Engineer: The target is a DUF7344 domain-containing protein from Halobacteria: MGEETTADRLFDALTDVHRRRLLFALIDHNPQDVSELPDVPWTLSESEAVLTSKHHVHLPKLADYGLIEWERDEQIVTKGPRFDEIEPILQLLDDHRDELPVRMV

The starting minibinder is: MSEAEALEEIVKILKEKLRRLKKDRPSDPGIDKLIEFADLLEALVRIIRDKGLEEILKPIEDFVRILEKAVEEYARERRRR

In silico complex, binder last:
């Protein structure tokens, strides 16, 4: 039984590139369309495994942390009730994109 | 040495440990994800130091400590094998 602190949740949210990119996309545009279409903006990999992981692992995890709300009927993701906990870090990344490793955001 | 400089040094040490762990377990995706995140943390600490944004340093410090724990756990698994 480890207590899951805010820092632990935010760390886990940010350690996967697909989770990072979705959260970052919500800074630019809320809501985000997470349907199975190949043109979904946060889907940079064409592989079916990556898309499956987003729906089976990444979206439930972020929703469980309160960082997003996933409207399954419409396949829309919006900022969750705890999004403000991660927003300052995301805003810092957005403000300094040209100083980051190219593939991190 | 400032807090940001100290954190940057810690991250560099953790990256080196992760690189050694990757040599032992080259197909472990958990190690790859930690290396990528360590690169991101190093960039964030540098930005905070260069721009004087110390008010956001605390969450980054927490992330570095969590990364340190994760690296230590991987190191323990290596020693048992």
């Amino acid at each position: 039984m480890g207590e899951e602190t805010t820092a632990d949740r935010l760390f886990d949210a940010l350690t996967d590139v697909h989770r990072r990119r979705l959260l970052f996309a919500l800074i630019d545009h809320n809501p985000q369309d997470v349907s199975e279409l190949p043109d979904v903006p946060w889907t940079l990999s064409e592989s079916e495994a990556v898309l499956t992981s987003k729906h089976h692992v990444h979206l439930p995890k972020l929703a469980d942390y309160g960082l997003i709300e996933w409207e399954r009927d419409e396949q829309i993701v919006t900022k969750g009730p705890r999004f403000d906990e991660i927003e300052p870090i995301l805003q810092l990344l957005d403000d300094h994109r040209d100083e980051l490793p190219v593939r991190m955001v | 040495m400032s807090e940001a400089e100290a954190l940057e040094e810690i991250v560099k040490i953790l990256k080196e440990k992760l690189r050694r762990l990757k040599k032992d377990r080259p197909s472990d995706p958990g190690i790859d994800k930690l290396i990528e995140f360590a690169d991101l943390l190093e960039a964030l600490v540098r930005i905070i130091r260069d721009k004087g944004l110390e008010e956001i340093l605390k969450p980054i410090e927490d992330f570095v400590r969590i990364l340190e724990k994760a690296v230590e756990e991987y190191a323990r698994e290596r020693r048992r094998r």

Analyst: All structures and binding effects here come from computation, not measurement.

Engineer: The first variant is E36S/F37I/L40M/F63S. Binder Glu36 forms a salt bridge with target Arg20, and Leu40 touches target Met104. Phe37 rests on the target's Phe11, Leu14 and Thr15, and Phe63 on its Leu10, Phe11, Leu14 and Ile89. What happens?

Analyst: It is predicted to bind far worse, with no reliable placement on the target. Losing a charge pair and two aromatic rings together may be too much, though no single change can be blamed.

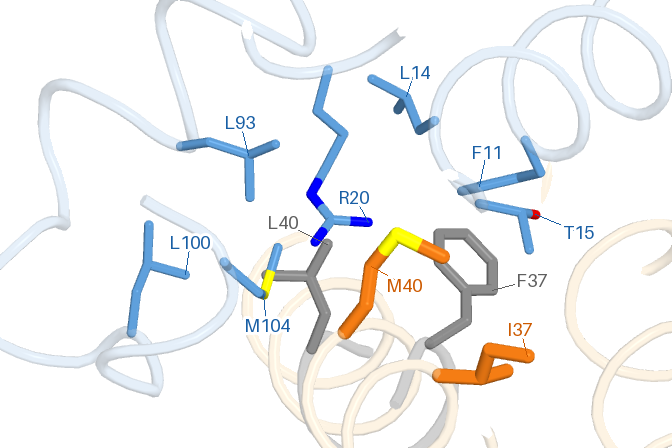
L40M and F37I near target Phe11, Leu14 and Met104, with old side chains gray, new ones orange and target residues blue. In every panel, a dashed line is a polar contact in that particular model; the description keeps to bonds found in a majority of the models.

Engineer: What about P59H alone? Binder Pro59, in the third helix, only grazes target Ile89.

Analyst: That is predicted to impair binding severely, leaving the binding position uncertain. So light a contact doesn't explain it. Proline restricts the backbone, so it may help shape this helix.

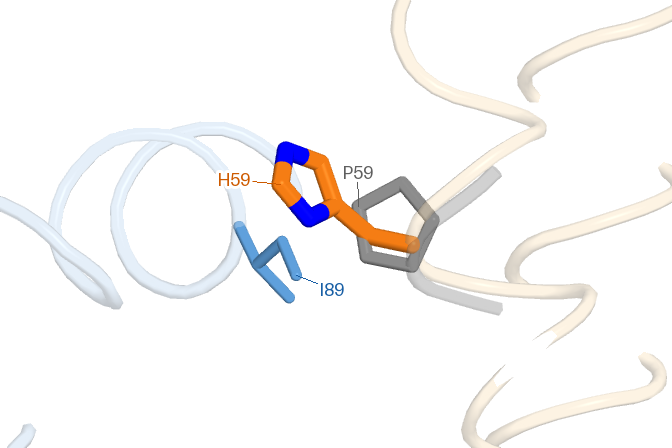
P59H beside target Ile89.

Engineer: Next is A43D/L44A/I56R/F63L. Ala43 brushes target Glu99, Leu100 and Pro101, Leu44 meets target Leu92 and Leu93, and Ile56 lies on target Pro88 and Leu92. Phe63 sits as before.

Analyst: The modelled interaction gets weaker. Asp43 contacts target Leu100, Ala44 and Arg56 hardly reach their partners, and Leu63 keeps only target Leu10 and Phe11. Thinner packing or a charge against leucine could be responsible.

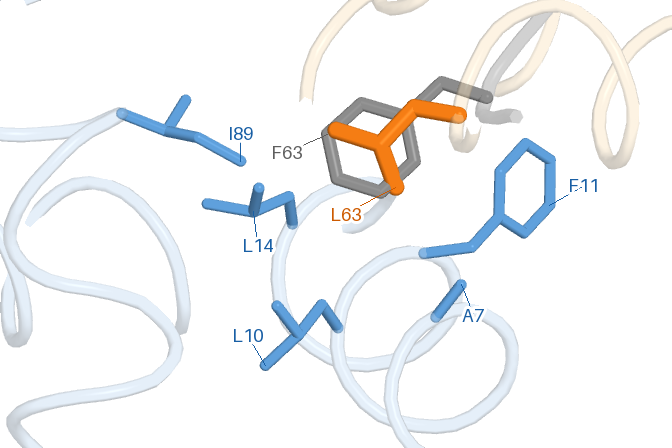
F63L among target Leu10, Phe11, Leu14 and Ile89.

Engineer: And L34F/F37Y? Both original residues lie against target Phe11, with Phe37 also reaching target Leu14 and Thr15.

Analyst: The pair is predicted to be very harmful, and no dependable complex emerges. Both side chains grow, so crowding around target Phe11 is plausible.

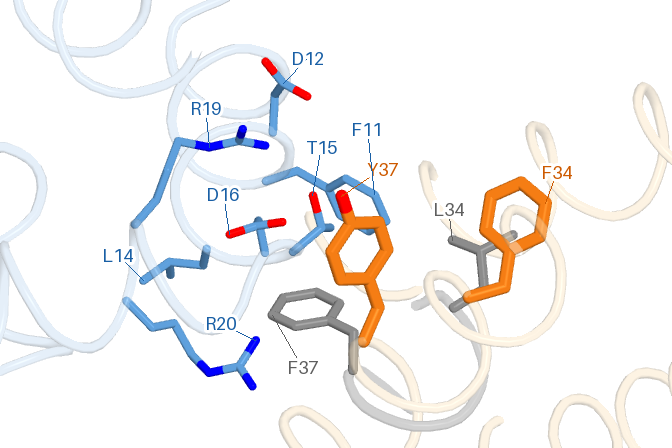
L34F and F37Y overlaid on the working design's pose, near target Phe11, Leu14 and Thr15.

Engineer: How does L67K fare? Binder Leu67 also contacts target Phe11.

Analyst: It is predicted to bind worse. Lys67 leaves the ring and just skims target Asp12. Some contacts form elsewhere, but binder Leu34 loses target Phe11 and the salt bridge to target Arg20 breaks. A nonpolar side chain here probably helps seat the binder.

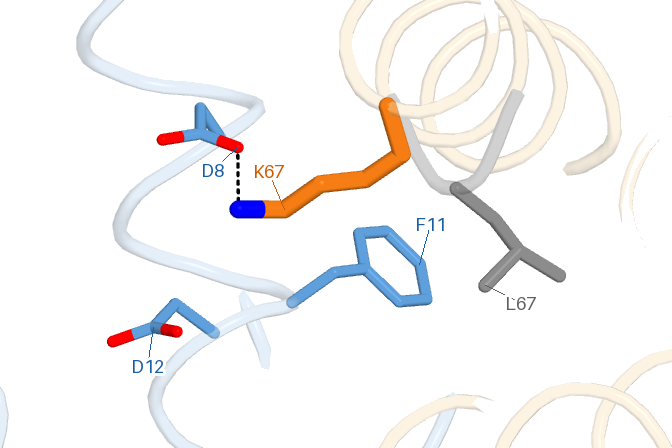
L67K near target Asp8, Phe11 and Asp12.

Engineer: Consider L44W/P59I/I66V/L67F. Ile66 covers target Ala7, Asp8 and Phe11. Leu44 meets target Leu92 and Leu93, Pro59 grazes target Ile89, and Leu67 touches target Phe11.

Analyst: The modelled interaction gets much weaker, without a trustworthy pose. The added rings may not fit, and the proline is gone again, so the causes can't be separated.

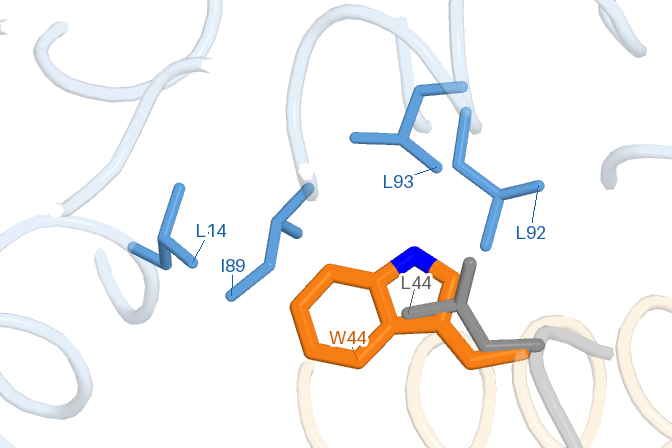
L44W overlaid on the working design's pose, near target Leu92 and Leu93.

Engineer: What does L44A do by itself, given Leu44's contacts with target Leu92 and Leu93?

Analyst: It is predicted to improve binding, and this becomes the working design. Ala44 scarcely touches either leucine, so its own contacts don't explain the gain. A smaller side chain may let the helices settle better against the target.

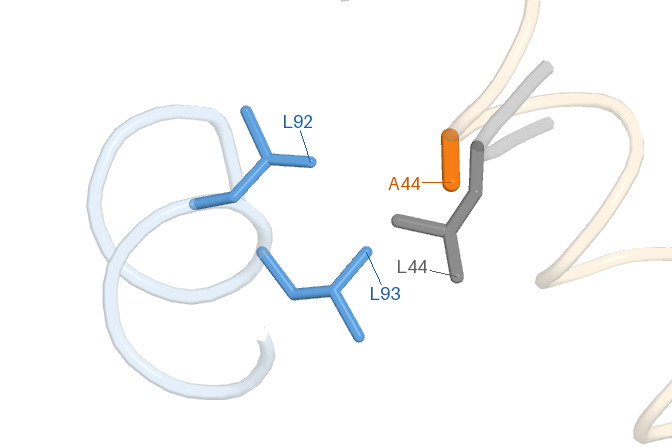
L44A facing target Leu92 and Leu93.

Engineer: On that background comes P29E/K33Q/A44M/F63L. Pro29 has no lasting contact, Lys33 pairs with target Asp16, and Ala44 brushes the target leucines. Phe63 now spans target Ala7, Leu10, Phe11, Leu14 and Ile89.

Analyst: This is predicted to impair binding. Glu29 stays unengaged, Gln33 hydrogen-bonds to target Asp16, and Met44 meets target Leu93. Leu63 loses target Leu14 and Ile89, while Leu67 slips off target Phe11. Restoring bulk at 44 may undo the earlier gain.

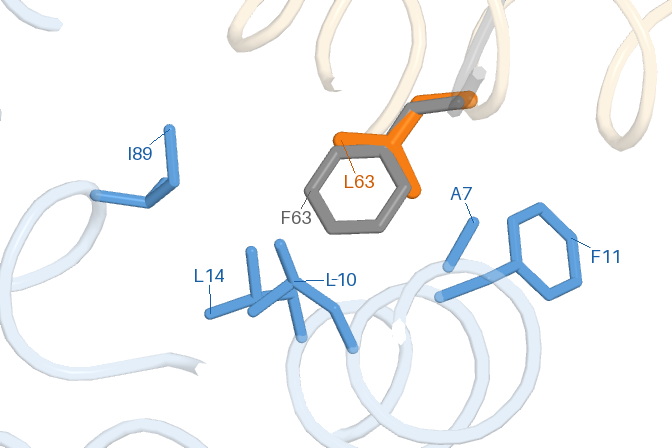
F63L with target Ala7, Leu10, Phe11, Leu14 and Ile89.

Engineer: Then A43V/A44E/P59Q/L67V? The alanines lightly touch the target, Ala43 at Glu99 through Pro101 and Ala44 at Leu92 and Leu93. Pro59 now rests on target Ile89, and Leu67 on target Phe11.

Analyst: It is predicted to bind far worse, and its placement is unresolved. A carboxylate facing two leucines is likely costly, but replacing the proline could be enough.

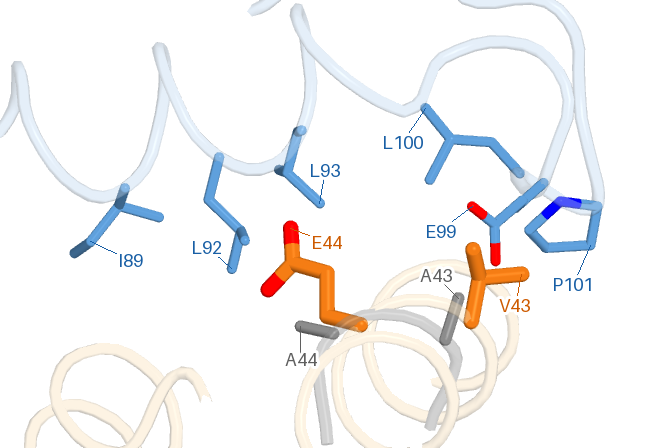
A43V and A44E overlaid on the working design's pose, near target Leu92, Leu93 and Leu100.

Engineer: What about F63L/A70R? Phe63 spans its patch around target Phe11, while Ala70 makes no consistent contact.

Analyst: The pair is predicted to be helpful, and both changes join the working design. Leu63 holds target Leu10 and Phe11, and Arg70 lies against Phe11 too. Binder Ile60 gains target Ile89, while Asp62 loses target Ala7. Arginine's long chain and flat charged tip suit an aromatic ring, though neither change is tested alone.

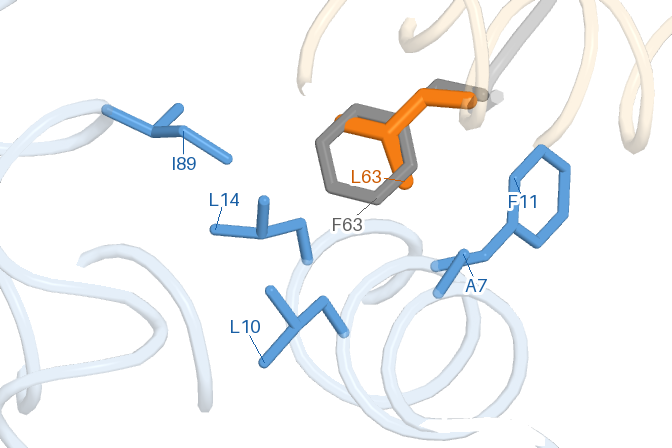
F63L near target Leu10, Phe11 and Ile89.

Engineer: Next, K33H/I48V/I56E/P59N. Lys33 bridges to target Asp16, Ile48 contacts target Leu92, Ile56 covers target Pro88 and Leu92, and Pro59 meets target Ile89.

Analyst: The modelled interaction weakens sharply. His33, Val48 and Glu56 keep only glancing contacts, Asn59 has no steady one, and Ile60 loses target Ile89. The nonpolar patch on that target helix probably loses too much cover.

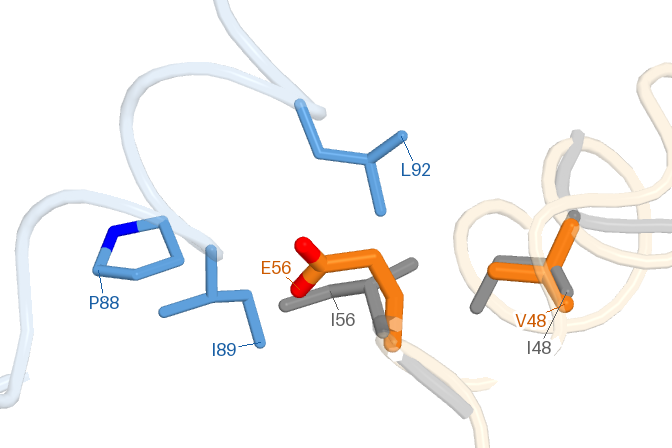
I48V and I56E beside target Pro88, Ile89 and Leu92.

Engineer: And A43I/K51H? Ala43 skims target Glu99 through Pro101, and Lys51 now just brushes target His96 and Glu99.

Analyst: Predicted binding is about the same, so neither is kept. Ile43 settles on target Leu100 and Pro101, and His51 on target His96, but Ile47 loses target Glu99. The gains and the loss may cancel.

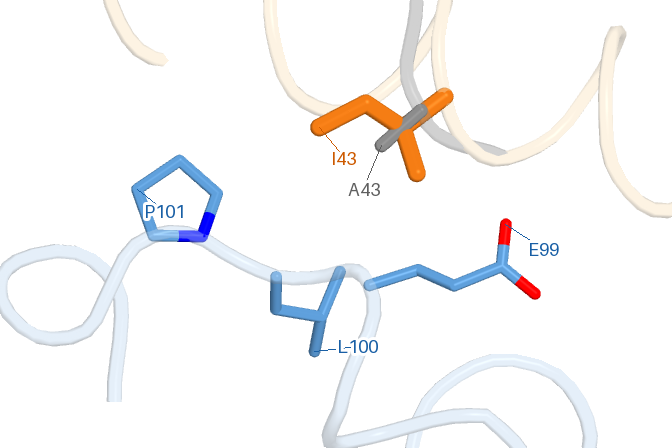
A43I near target Glu99, Leu100 and Pro101.

Engineer: How about K33E/F37T/I66V/E68K? Lys33 pairs with target Asp16, and Glu68 has no stable partner. Phe37 covers target Phe11, Leu14 and Thr15, and Ile66 covers target Ala7, Asp8 and Phe11.

Analyst: The set is predicted to be harmless but no better, and isn't adopted. Glu33 puts a like charge near target Asp16, Thr37 retains only target Phe11, Val66 keeps the same partners, and Lys68 stays free. A new salt bridge from binder Lys69 to target Asp8 may offset the losses.

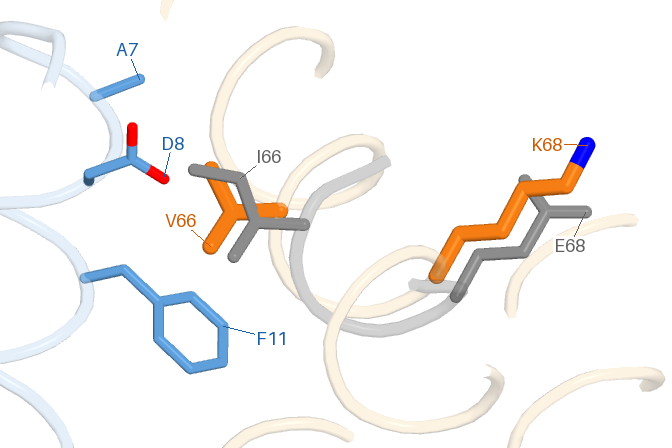
I66V and E68K, with target Ala7, Asp8 and Phe11.

Engineer: What of D39M/I60W? Asp39 grazes target Pro101, and Ile60 rests on target Ile89.

Analyst: The modelled interaction is essentially unchanged, so the working design stands. Met39 lies on target Pro101 and Trp60 spans target Ile89, Leu92 and Leu93, while Ile56 loses target Pro88. There seems to be room for bulk here, without a net benefit.

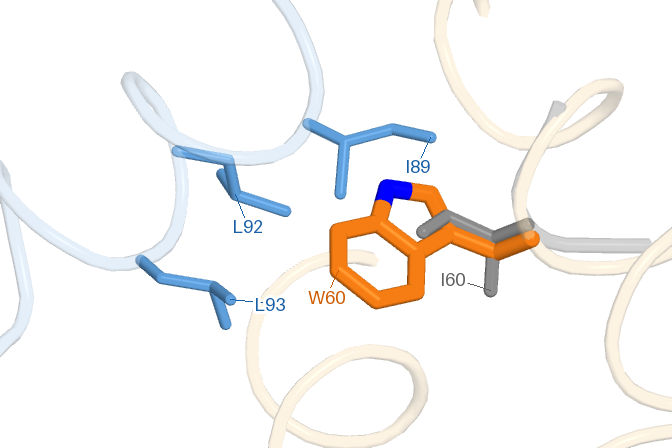
I60W against target Ile89, Leu92 and Leu93.

Engineer: Now I47V/K51E/L63I/R70L. Ile47 contacts target His96 and Glu99, which Lys51 brushes. Leu63 holds target Leu10 and Phe11, and Arg70 lies on Phe11.

Analyst: It is predicted to bind much worse. Val47 shifts to target Leu92 and His96, Glu51 hardly reaches target His96, and Ile63 and Leu70 hold only target Phe11. Losing target Leu10 may matter, as may adding negative charge near target Glu99.

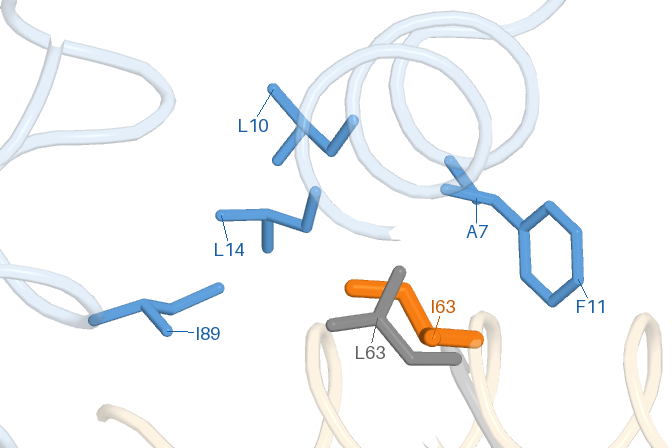
L63I near target Leu10, Phe11 and Leu14.

Engineer: And D39N/I47V/P59N/L63H? Asp39 skims target Pro101, Ile47 meets target His96 and Glu99, Pro59 touches target Ile89, and Leu63 covers target Leu10 and Phe11.

Analyst: These are predicted to be very harmful, yielding no credible bound arrangement. Polar side chains at 59 and 63 probably suit their nonpolar partners poorly, though the effects are entangled.

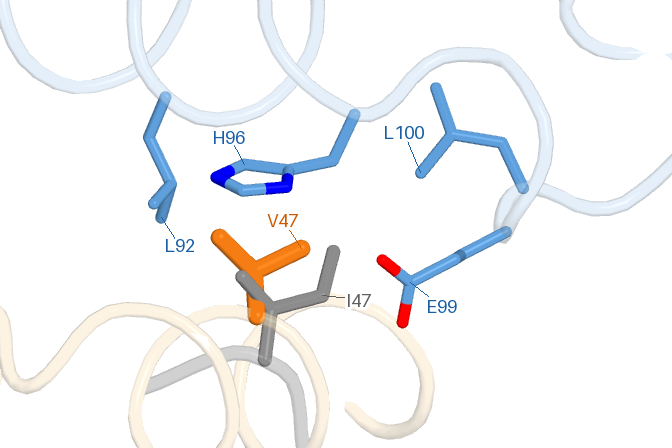
I47V overlaid on the working design's pose, near target Leu92, His96 and Glu99.

Engineer: What about D50K/K51H/I56R/R81Q? Asp50 sits near the like-charged target Glu99, and Lys51 brushes target His96 and Glu99. Ile56 covers target Pro88 and Leu92, and Arg81 has no regular contact.

Analyst: The modelled interaction gets stronger, and all four enter the working design. Lys50 forms a salt bridge with target Glu99, while His51 hydrogen-bonds to it and rests on target His96. Arg56 hydrogen-bonds to the backbone of target Pro88, Ile60 gains target Leu92, and Gln81 stays free. Turning repulsion into attraction is a likely contributor, but no variant isolates it.

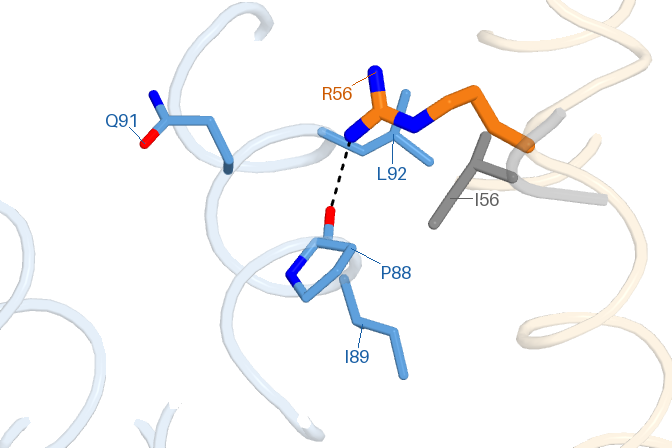
I56R beside target Pro88, Gln91 and Leu92.

Engineer: And F37T/D39E? Phe37 still covers target Phe11, Leu14 and Thr15, and Asp39 grazes target Pro101.

Analyst: Predicted binding holds level, and the pair isn't kept. Thr37 retains target Phe11, Glu39 brushes target Pro101, Arg103 and Met104, and Ile47 gains target Leu92. Threonine again appears tolerated, suggesting that 37 needn't be aromatic.

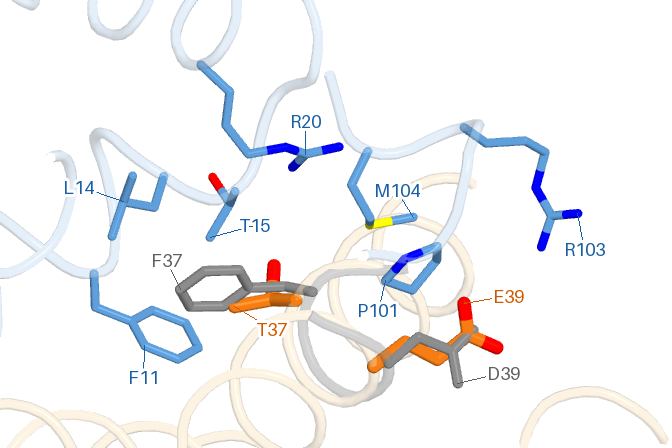
F37T and D39E near target Phe11, Leu14, Pro101 and Met104.

Engineer: Which design comes out best overall?

Analyst: The one carrying L44A/D50K/K51H/I56R/F63L/A70R/R81Q, which is predicted to bind far better than the start, with a confidently modelled interface: MSEAEALEEIVKILKEKLRRLKKDRPSDPGIDKLIEFADLLEAAVRIIRKHGLEERLKPIEDLVRILEKRVEEYARERRRQ

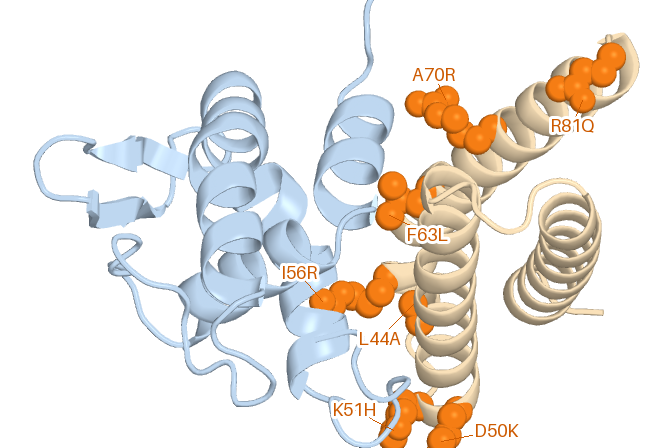
The final complex, with the target pale blue, the binder pale orange and side chains that differ from the start as orange spheres.

Engineer: So what does this target want from a binder?

Analyst: The predictions favor surrounding target Phe11 with nonpolar side chains at binder positions 34, 37, 63, 66 and 67, joined by Arg70. They also favor covering target Ile89 and Leu92 with Ile48, Pro59 and Ile60, and target Leu93 and Met104 with Leu40, while keeping position 44 small.

Around that core, they favor complementary polar groups: Lys50 and His51 for target Glu99, with Ile47 alongside, Arg56 for the backbone of target Pro88, and Glu36 for target Arg20. Lys33 pairs with target Asp16 but appears replaceable.

The clearest things to avoid are histidine in place of Pro59 and lysine at 67. Every other replacement of that proline also comes in a variant predicted to bind far worse. Enlarging 34 and 37 together, or putting polar residues at 63, looks unfavorable too, though that evidence comes from combined changes. Extra bulk at 39, 43 and 60 adds contacts with no predicted gain in the combinations tried.